# Mutating a nanobody against an HK97 gp10 family phage protein

The starting design was a 112-residue nanobody (VHH) modelled against an HK97 gp10 family phage protein from Sphingobacterium. The target sequence may represent a single domain of that protein.

Target: MAKVTFKPMFNMSDIKEYINDFRAQINDHVISVLIDLATKAANDARSHAEFINHTHNLRSSIGAVVFKNGLIVHSDFKLSGNGGDGMAKGEQVSKENLPPKGIGMMLVAGEDYAFYVEAKDNKWVISGSSMRLEKVLERLV

Starting nanobody: EVQLVESGGGLVQAGGSLRLSCVASGIGASLKFMAWYRQPPGNERDWVATISRDTTSYADSVKGRFTVSRDNAKNTLYLQMNSLEPEDTATYYCWDIIRDIWGQGTLVTVSS

Modelled complex:
Amino acid sequence: MAKVTFKPMFNMSDIKEYINDFRAQINDHVISVLIDLATKAANDARSHAEFINHTHNLRSSIGAVVFKNGLIVHSDFKLSGNGGDGMAKGEQVSKENLPPKGIGMMLVAGEDYAFYVEAKDNKWVISGSSMRLEKVLERLV
Amino acid sequence: EVQLVESGGGLVQAGGSLRLSCVASGIGASLKFMAWYRQPPGNERDWVATISRDTTSYADSVKGRFTVSRDNAKNTLYLQMNSLEPEDTATYYCWDIIRDIWGQGTLVTVSS
Repeated sequence: MAKVTFKPMFNMSDIKEYINDFRAQINDHVISVLIDLATKAANDARSHAEFINHTHNLRSSIGAVVFKNGLIVHSDFKLSGNGGDGMAKGEQVSKENLPPKGIGMMLVAGEDYAFYVEAKDNKWVISGSSMRLEKVLERLV
Repeated sequence: EVQLVESGGGLVQAGGSLRLSCVASGIGASLKFMAWYRQPPGNERDWVATISRDTTSYADSVKGRFTVSRDNAKNTLYLQMNSLEPEDTATYYCWDIIRDIWGQGTLVTVSS
């Protein structure tokens, strides 16, 4: 008696490939959204600092980074006047305080920072050294 | 499954130029979100540049001197490095950000 056998449309390696490609598309979108959010957060913070006439060092220290697992994916710092020391400080603060796990963004101003990062189970958390910057991120997300 | 191979490194005099290549191969290889990192001798890896779907971004130390680009038909990421300085001496790595895959690196030495 002949058996009717249906071969699967995909083997297990094909299924893994589809799942990995789908995850890559999701992460692509998440990182793209984070870059847009980081740009907006940095621009808003720099505009506020300009409006209240902060020093060029402080203005230049304002920036945002997008990160993955402790590595920078995107950085947005802009020089204001002769504030190069301020910009270097802001970049240093960002590098020193990157969360070691997760995908997210960080807003920096002077020595202060706050980050918005995906924790386990698709939960997003806000933390940092500055309640003011944390509240800025809370209003944006 | 996906592999990245850097090439184009070498010895160059200060003020010179080099173009690095990073060839992606394997099923699912993509150049959508790629970065260049570099590791100076005895130091940690530093971010150099990122190319995403719509934007490029650069570390301040390389802005105006380095240009990241890609050729999707060749699955190749490029880093054009101009006006090289001794401080640019490092092993340069490409990074597939989404897949978290790194190349083996290519050494660039800039002599004074």

Every structure and every effect on binding described here came from computation, not from an experiment. Residues are numbered sequentially along each chain, without an antibody numbering scheme.

The nanobody lay across a helical surface and a neighbouring stretch of strand. On the helical side, its CDR1 residue I27 rested on target E17, and F33 on target D28, I31 and S32. R53 of CDR2 formed a salt bridge with target D28 and a hydrogen bond with S32, while I98 of CDR3 lay against target A24, N27, D28 and I31.

On the strand side, the nanobody's Y37, W47, T50, W95, I97 and W102 covered target L71, I72, V73 and S75. Y37 and T50 also hydrogen-bonded to the strand's backbone, and the backbones of I97 and I98 bonded to target K68. Framework D60 sat against target M87, near the like charge of E91.

Each step mutated the current lead, meaning the best design up to that point, and was judged against it.

## Step 1: S57V

The first mutation put valine in place of CDR2 residue S57, which only grazed target H74 and S75. The predicted outcome for binding was a large decline, so the starting design remained the current lead.

V57 packed against target H74, but extra contact need not mean a better interface. Valine is branched and has no hydroxyl, which may have suited these polar neighbours poorly.

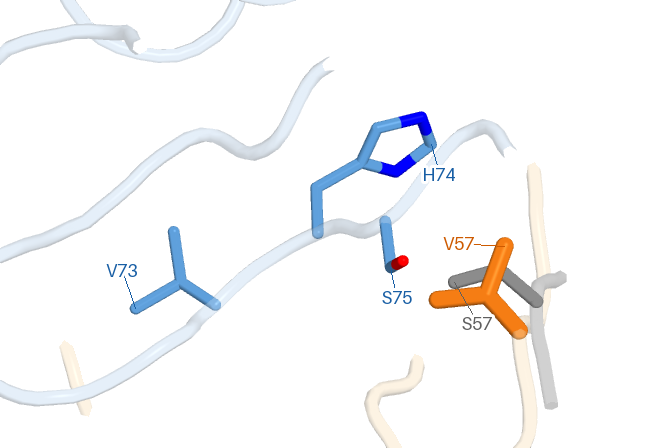
S57V is shown beside target V73, H74 and S75, with the old side chain in gray, the new one in orange and target residues in blue. These views use one predicted model apiece and draw its polar contacts as dashes; only those that persist from model to model count as bonds in the text.

## Step 2: D100T

In CDR3, D100 made only slight contact with target K68. Its threonine mutant was classified as strongly affinity-reducing in the prediction and was dropped.

The mutant could not be placed on the target with confidence, leaving no reliable contacts to interpret. One possibility is that the aspartate's negative charge mattered near the lysine, since electrostatic attraction does not require close packing.

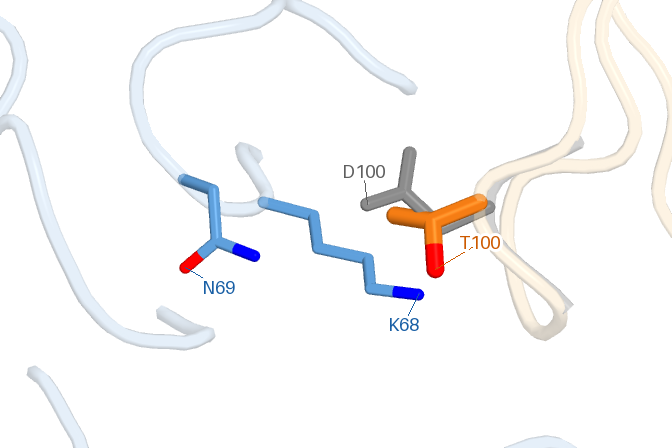
D100T is laid onto the earlier design's pose, near target K68 and N69.

## Step 3: D100Q

Glutamine, longer and uncharged, next replaced the aspartate at the fringe of target K68. D100Q pushed predicted binding sharply downward and was not kept.

Q100 lay against target K68 and hydrogen-bonded to N69 in the adjoining loop. Those contacts do not explain the decline. As with threonine, the cost may have come from giving up the carboxylate.

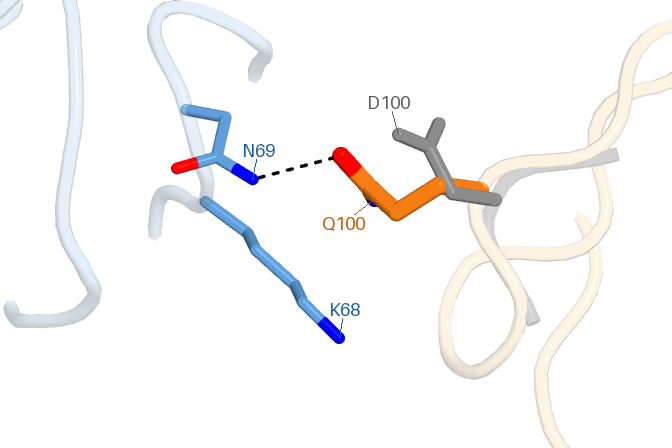
D100Q is shown with target K68 and N69.

## Step 4: S57R

S57, lightly touching target H74 and S75, was changed to a long, positively charged arginine. The predicted affinity trailed that of the current lead, and the serine stayed.

R57 packed on target H74, as valine had, though the penalty was smaller. Two quite different side chains had now added packing without benefit, suggesting that this position preferred something small and polar.

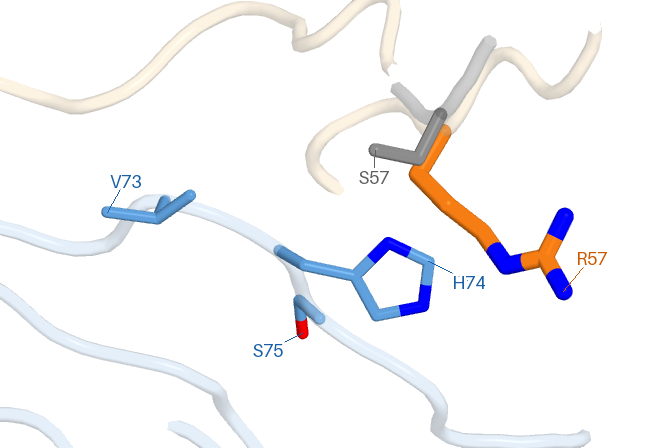
S57R is shown with target V73, H74 and S75.

## Step 5: T50R/S57L

Two CDR2 mutations were made together. T50 had packed on target V73 and hydrogen-bonded to its backbone, while S57 had skimmed H74 and S75. The modelled result was a large decline in binding, and neither mutation was carried forward.

No dependable binding pose emerged. Arginine might have been too long to reproduce threonine's close fit against the strand, and leucine might have shared the difficulties of other replacements for S57. Their effects could not be separated.

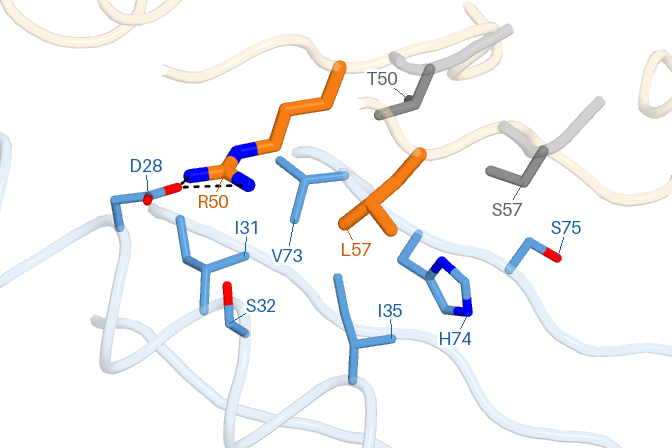
T50R/S57L is shown with target D28, I31, S32, I35, V73, H74 and S75.

## Step 6: D100G

Glycine removed the side chain of D100, which had just reached target K68. The prediction classed this mutant as strongly affinity-reducing, leaving the current lead unchanged.

Again, the pose was uncertain. With no side chain present, crowding was an unlikely explanation. The result fitted a need for the aspartate itself, either for its charge or for its influence on the shape of CDR3.

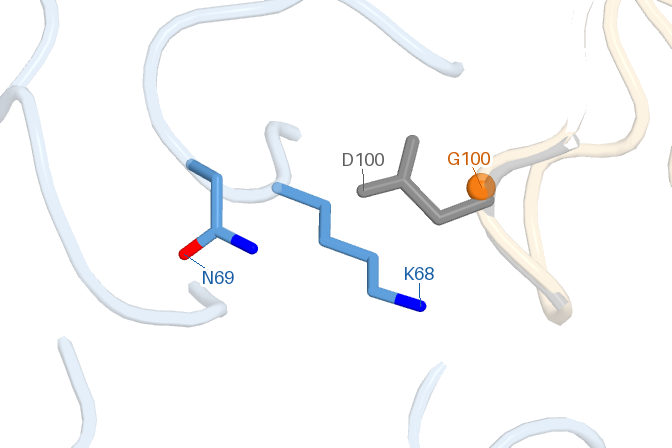
D100G is shown near target K68 and N69.

## Step 7: K32R

K32 in CDR1 made marginal contact with target D28, and arginine preserved its positive charge. This mutation moved predicted binding upward, and the K32R design became the current lead.

R32 packed against target D28 and formed a salt bridge with it. Nearby, the nanobody's R53 gained packing on target S32 and a salt bridge with target D36. Arginine's broad, flat guanidinium group probably engaged the acidic helix surface more readily than lysine's amine.

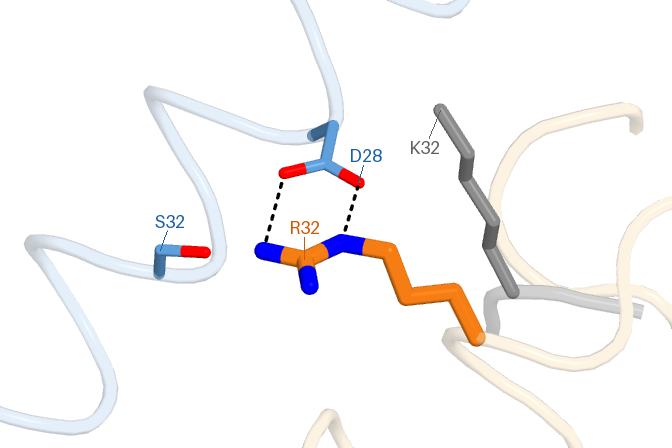
K32R is shown with target D28 and S32.

## Step 8: F33Y

In the current lead, F33 of CDR1 rested on target D28, I31 and I35. Tyrosine added a hydroxyl to its ring. The computed affinity fell short of the current lead's, so the mutation was discarded.

Y33 kept those contacts and also reached target S32. Elsewhere, the nanobody's S57 gained a hydrogen bond to target H74, but R53 lost its salt bridge with D36. Lengthening an already bulky residue may have disturbed the fit along the helix.

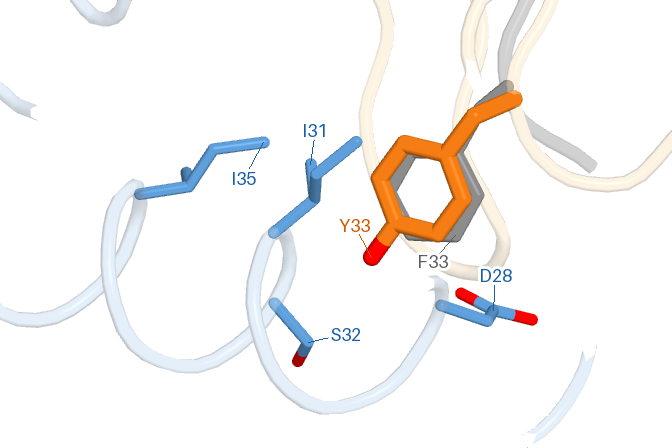
F33Y is shown with target D28, I31, S32 and I35.

## Step 9: D100S

D100, still only brushing target K68, was replaced with serine. The expected effect on binding was a large decline, and the K32R design remained the current lead.

S100 hydrogen-bonded to target K68, while the nanobody's R53 lost its contacts with target S32 and D36. Threonine, glutamine, glycine and serine had all fared badly here despite their different sizes. Their shared lack of negative charge was a plausible cause, although a structural role for aspartate remained possible.

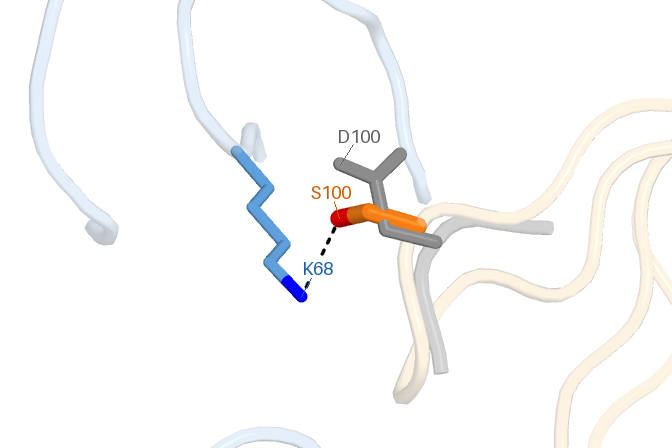
D100S is shown with target K68.

## Step 10: R32Y/S52N

Tyrosine replaced R32, which had packed and formed a salt bridge with target D28. Asparagine replaced CDR2 residue S52, which had scarcely contacted target I35 and V73. The double mutant was predicted to be affinity-reducing and was set aside.

Y32 found no stable contact with the target, while N52 hydrogen-bonded to target S32. The nanobody's R53 traded its contacts with target S32 and D36 for a salt bridge with D28, and F33 and W47 gained packing on the strand. In this pose, tyrosine may have offered too little in return for the arginine, but S52N could also have contributed.

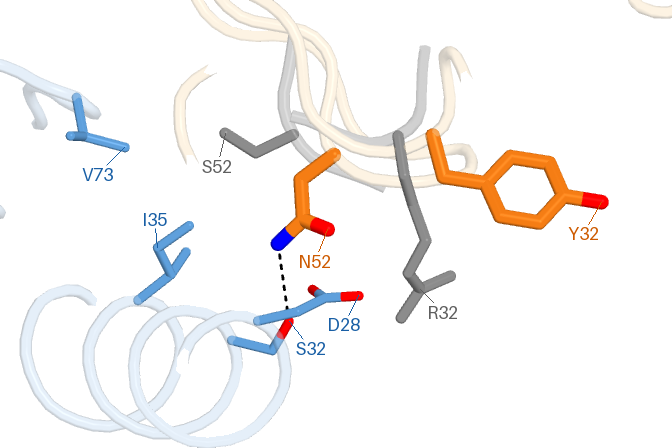
R32Y/S52N is shown with target D28, S32, I35 and V73.

## Step 11: R32Y/A59T

R32, the salt-bridge partner of target D28, was again changed to tyrosine. This time it was paired with threonine at A59, a CDR2 residue at the edge of target E91. Together they pushed predicted binding downward, and neither was retained.

Y32 only grazed target D28, and T59 made no lasting contact. The nanobody's R53 again switched from target S32 and D36 to D28, S57 bonded to target H74, and D60 moved clear of target E91. Relief of that like-charge approach apparently did not offset the losses, though neither mutation was tested alone.

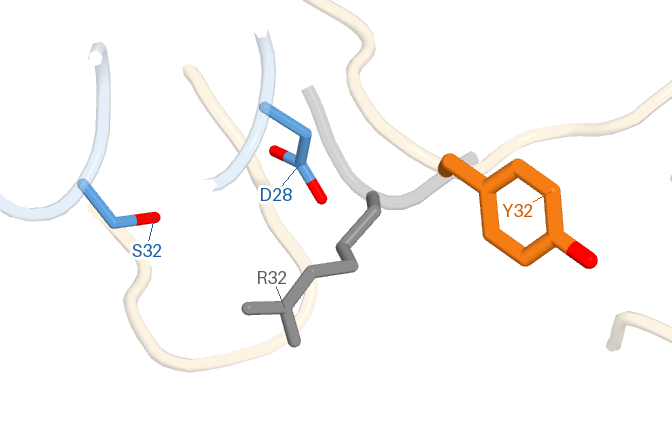
R32Y is shown with target D28 and S32.

## Step 12: F33Y/I97V

F33, lying on target D28, I31 and I35, became tyrosine. I97 of CDR3, which packed on target V73 and bonded through its backbone to K68, was shortened to valine. Predicted affinity trailed far behind that of the current lead, which stayed in place.

V97 kept the backbone bond but lost the packing on target V73, which Y33 and W47 now touched. R53 lost its contacts with target S32 and D36. The decline exceeded that of F33Y alone, suggesting that valine added a cost in this setting, perhaps by loosening CDR3's fit against the strand.

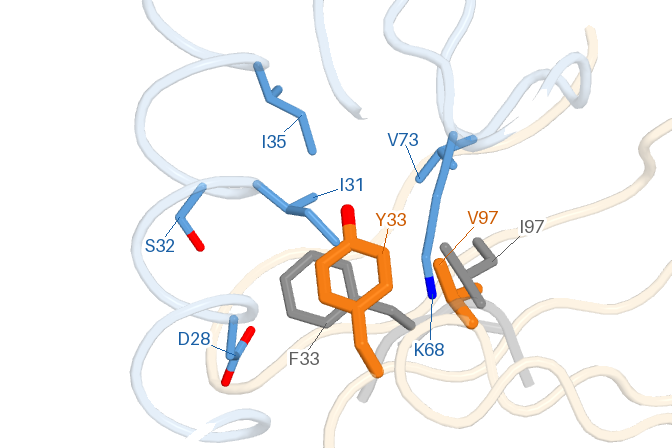
F33Y/I97V is shown with target D28, I31, S32, I35, K68 and V73.

## Step 13: F33T

A small, polar threonine replaced the ring of F33, which had covered target D28, I31 and I35. The predicted outcome was an improvement in binding. This design, carrying R32 and T33, became the current lead.

T33 hydrogen-bonded to target D28 through both its side chain and its backbone, while keeping contact with I31. The pose shifted, and the nanobody's R32 moved its salt bridge from target D28 to D21. W47 gained packing and a hydrogen bond at target V73, while Y37 lost its packing on L71 and R53 its bridge to D36.

Tyrosine had also offered a hydroxyl, but at the far end of a large ring. Threonine's short reach probably let the loop settle close enough to bond with target D28.

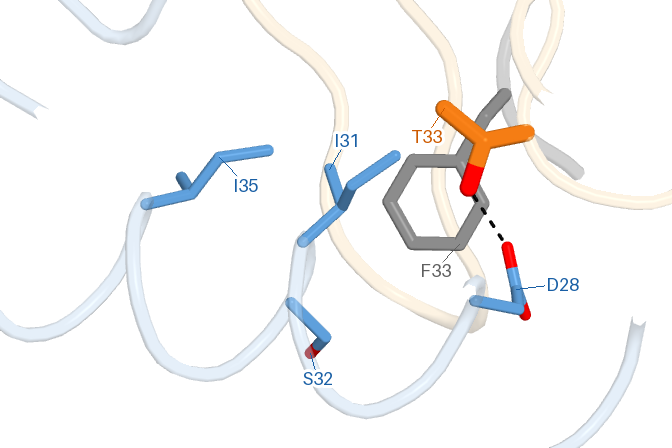
F33T is shown with target D28, I31, S32 and I35.

## Step 14: R32Y/I97V

In the shifted pose, R32 formed a salt bridge with target D21 and lay on A24 and Q25. I97 still contacted target K68 and V73. The mutant with tyrosine and valine at these positions was predicted to be affinity-enhancing, and both were carried into the current lead.

Y32 hydrogen-bonded to target D21 and lay along D21, A24, Q25 and D28, while V97 kept both of isoleucine's contacts. The nanobody's I27 gained packing on target D14 and Y18, and Y37 returned to L71, although W47 lost its contacts with V73.

Both mutations had appeared in weaker-scoring designs that had an aromatic residue at position 33. The pose adopted with T33 probably gave the tyrosine ring a helix surface to lie on. The gain belonged to the pair, since neither mutation was isolated.

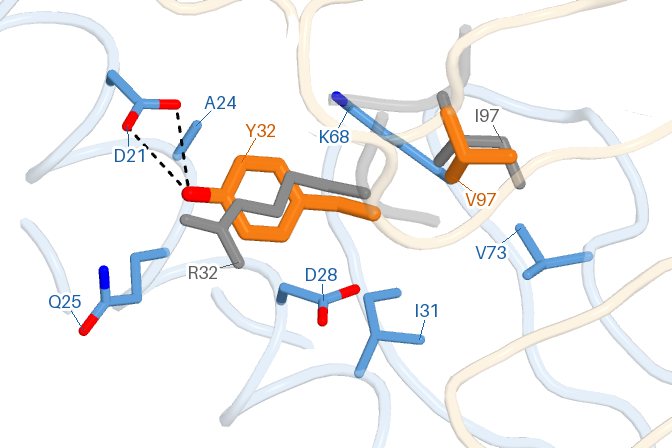
R32Y/I97V is shown with target D21, A24, Q25, D28, I31, K68 and V73.

## Step 15: G28Y

G28 in CDR1, barely in reach of target D21, was replaced with tyrosine. The mutation left predicted binding essentially where it was and was not adopted.

Y28 packed against target E17, Y18 and D21. However, the nanobody's I27 lost its packing on target D14 and Y18, and Y32 its packing on D21. The new ring seemed mostly to take over surface that its neighbours had already covered.

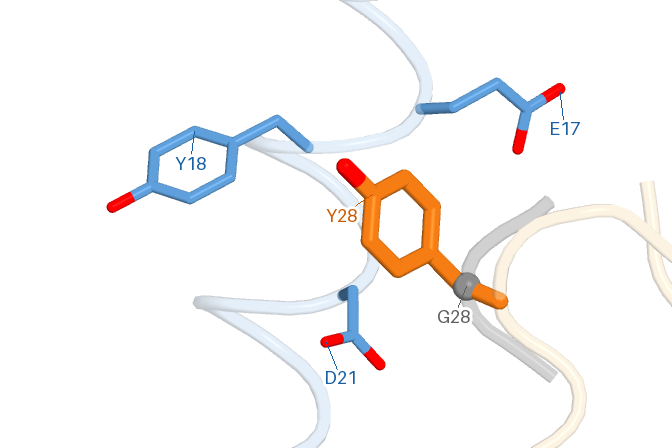
G28Y is shown with target E17, Y18 and D21.

## Step 16: R53H

Histidine replaced R53, which formed a salt bridge with target D28 and packed on S32. The predicted affinity roughly equalled that of the current lead, so arginine was kept.

H53 hydrogen-bonded to target D28. A polar partner may have been sufficient here, perhaps because the nanobody's T33 also engaged that aspartate.

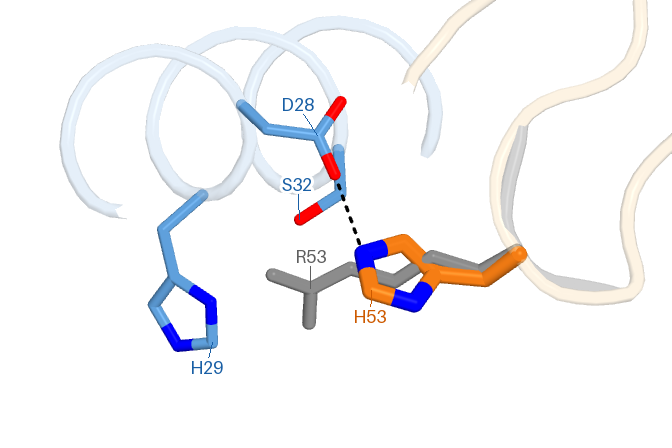
R53H is shown with target D28, H29 and S32.

## The resulting design

The best design came from step 14 and differed from the start by K32Y/F33T/I97V. It was predicted to bind far better than the starting nanobody, with a confidently modelled interface.

Final nanobody: EVQLVESGGGLVQAGGSLRLSCVASGIGASLYTMAWYRQPPGNERDWVATISRDTTSYADSVKGRFTVSRDNAKNTLYLQMNSLEPEDTATYYCWDVIRDIWGQGTLVTVSS

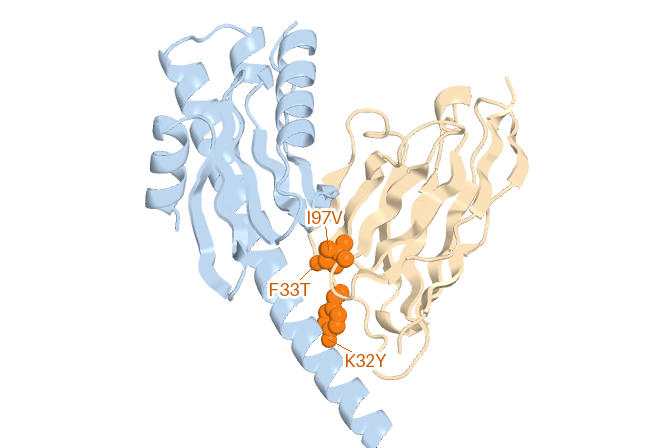
The whole final complex is shown with the target in pale blue, the nanobody in pale orange and the side chains that differ from the start as orange spheres.

## What this target wants from a binder

Along the helix, the predictions favored polar partners for the target's acidic residues, combined with packing between them. Target D28 was met by a short hydroxyl side chain at nanobody position 33 and by arginine at 53, where histidine did about as well. With T33 and V97 present, tyrosine at 32 lay along the helix and bonded to target D21, which also formed a salt bridge with R99. The nanobody's I27 and I98 supplied aliphatic packing.

Along the strand, the favored design covered target L71, I72 and V73 with aromatic Y37, W47, W95 and W102, together with the smaller T50 and V97. It kept hydrogen bonds to the strand's backbone and to target K68. Most of these nanobody positions were never varied, so their importance was inferred from contacts.

The predictions argued against neutral replacements for D100, larger side chains in place of S57, which bonded to target H74 in the final design, and tyrosine at 33. A ring at nanobody position 28 brought no net gain. Above all, they favored side chains suited to the pose, because additional contacts alone often failed to improve modelled binding.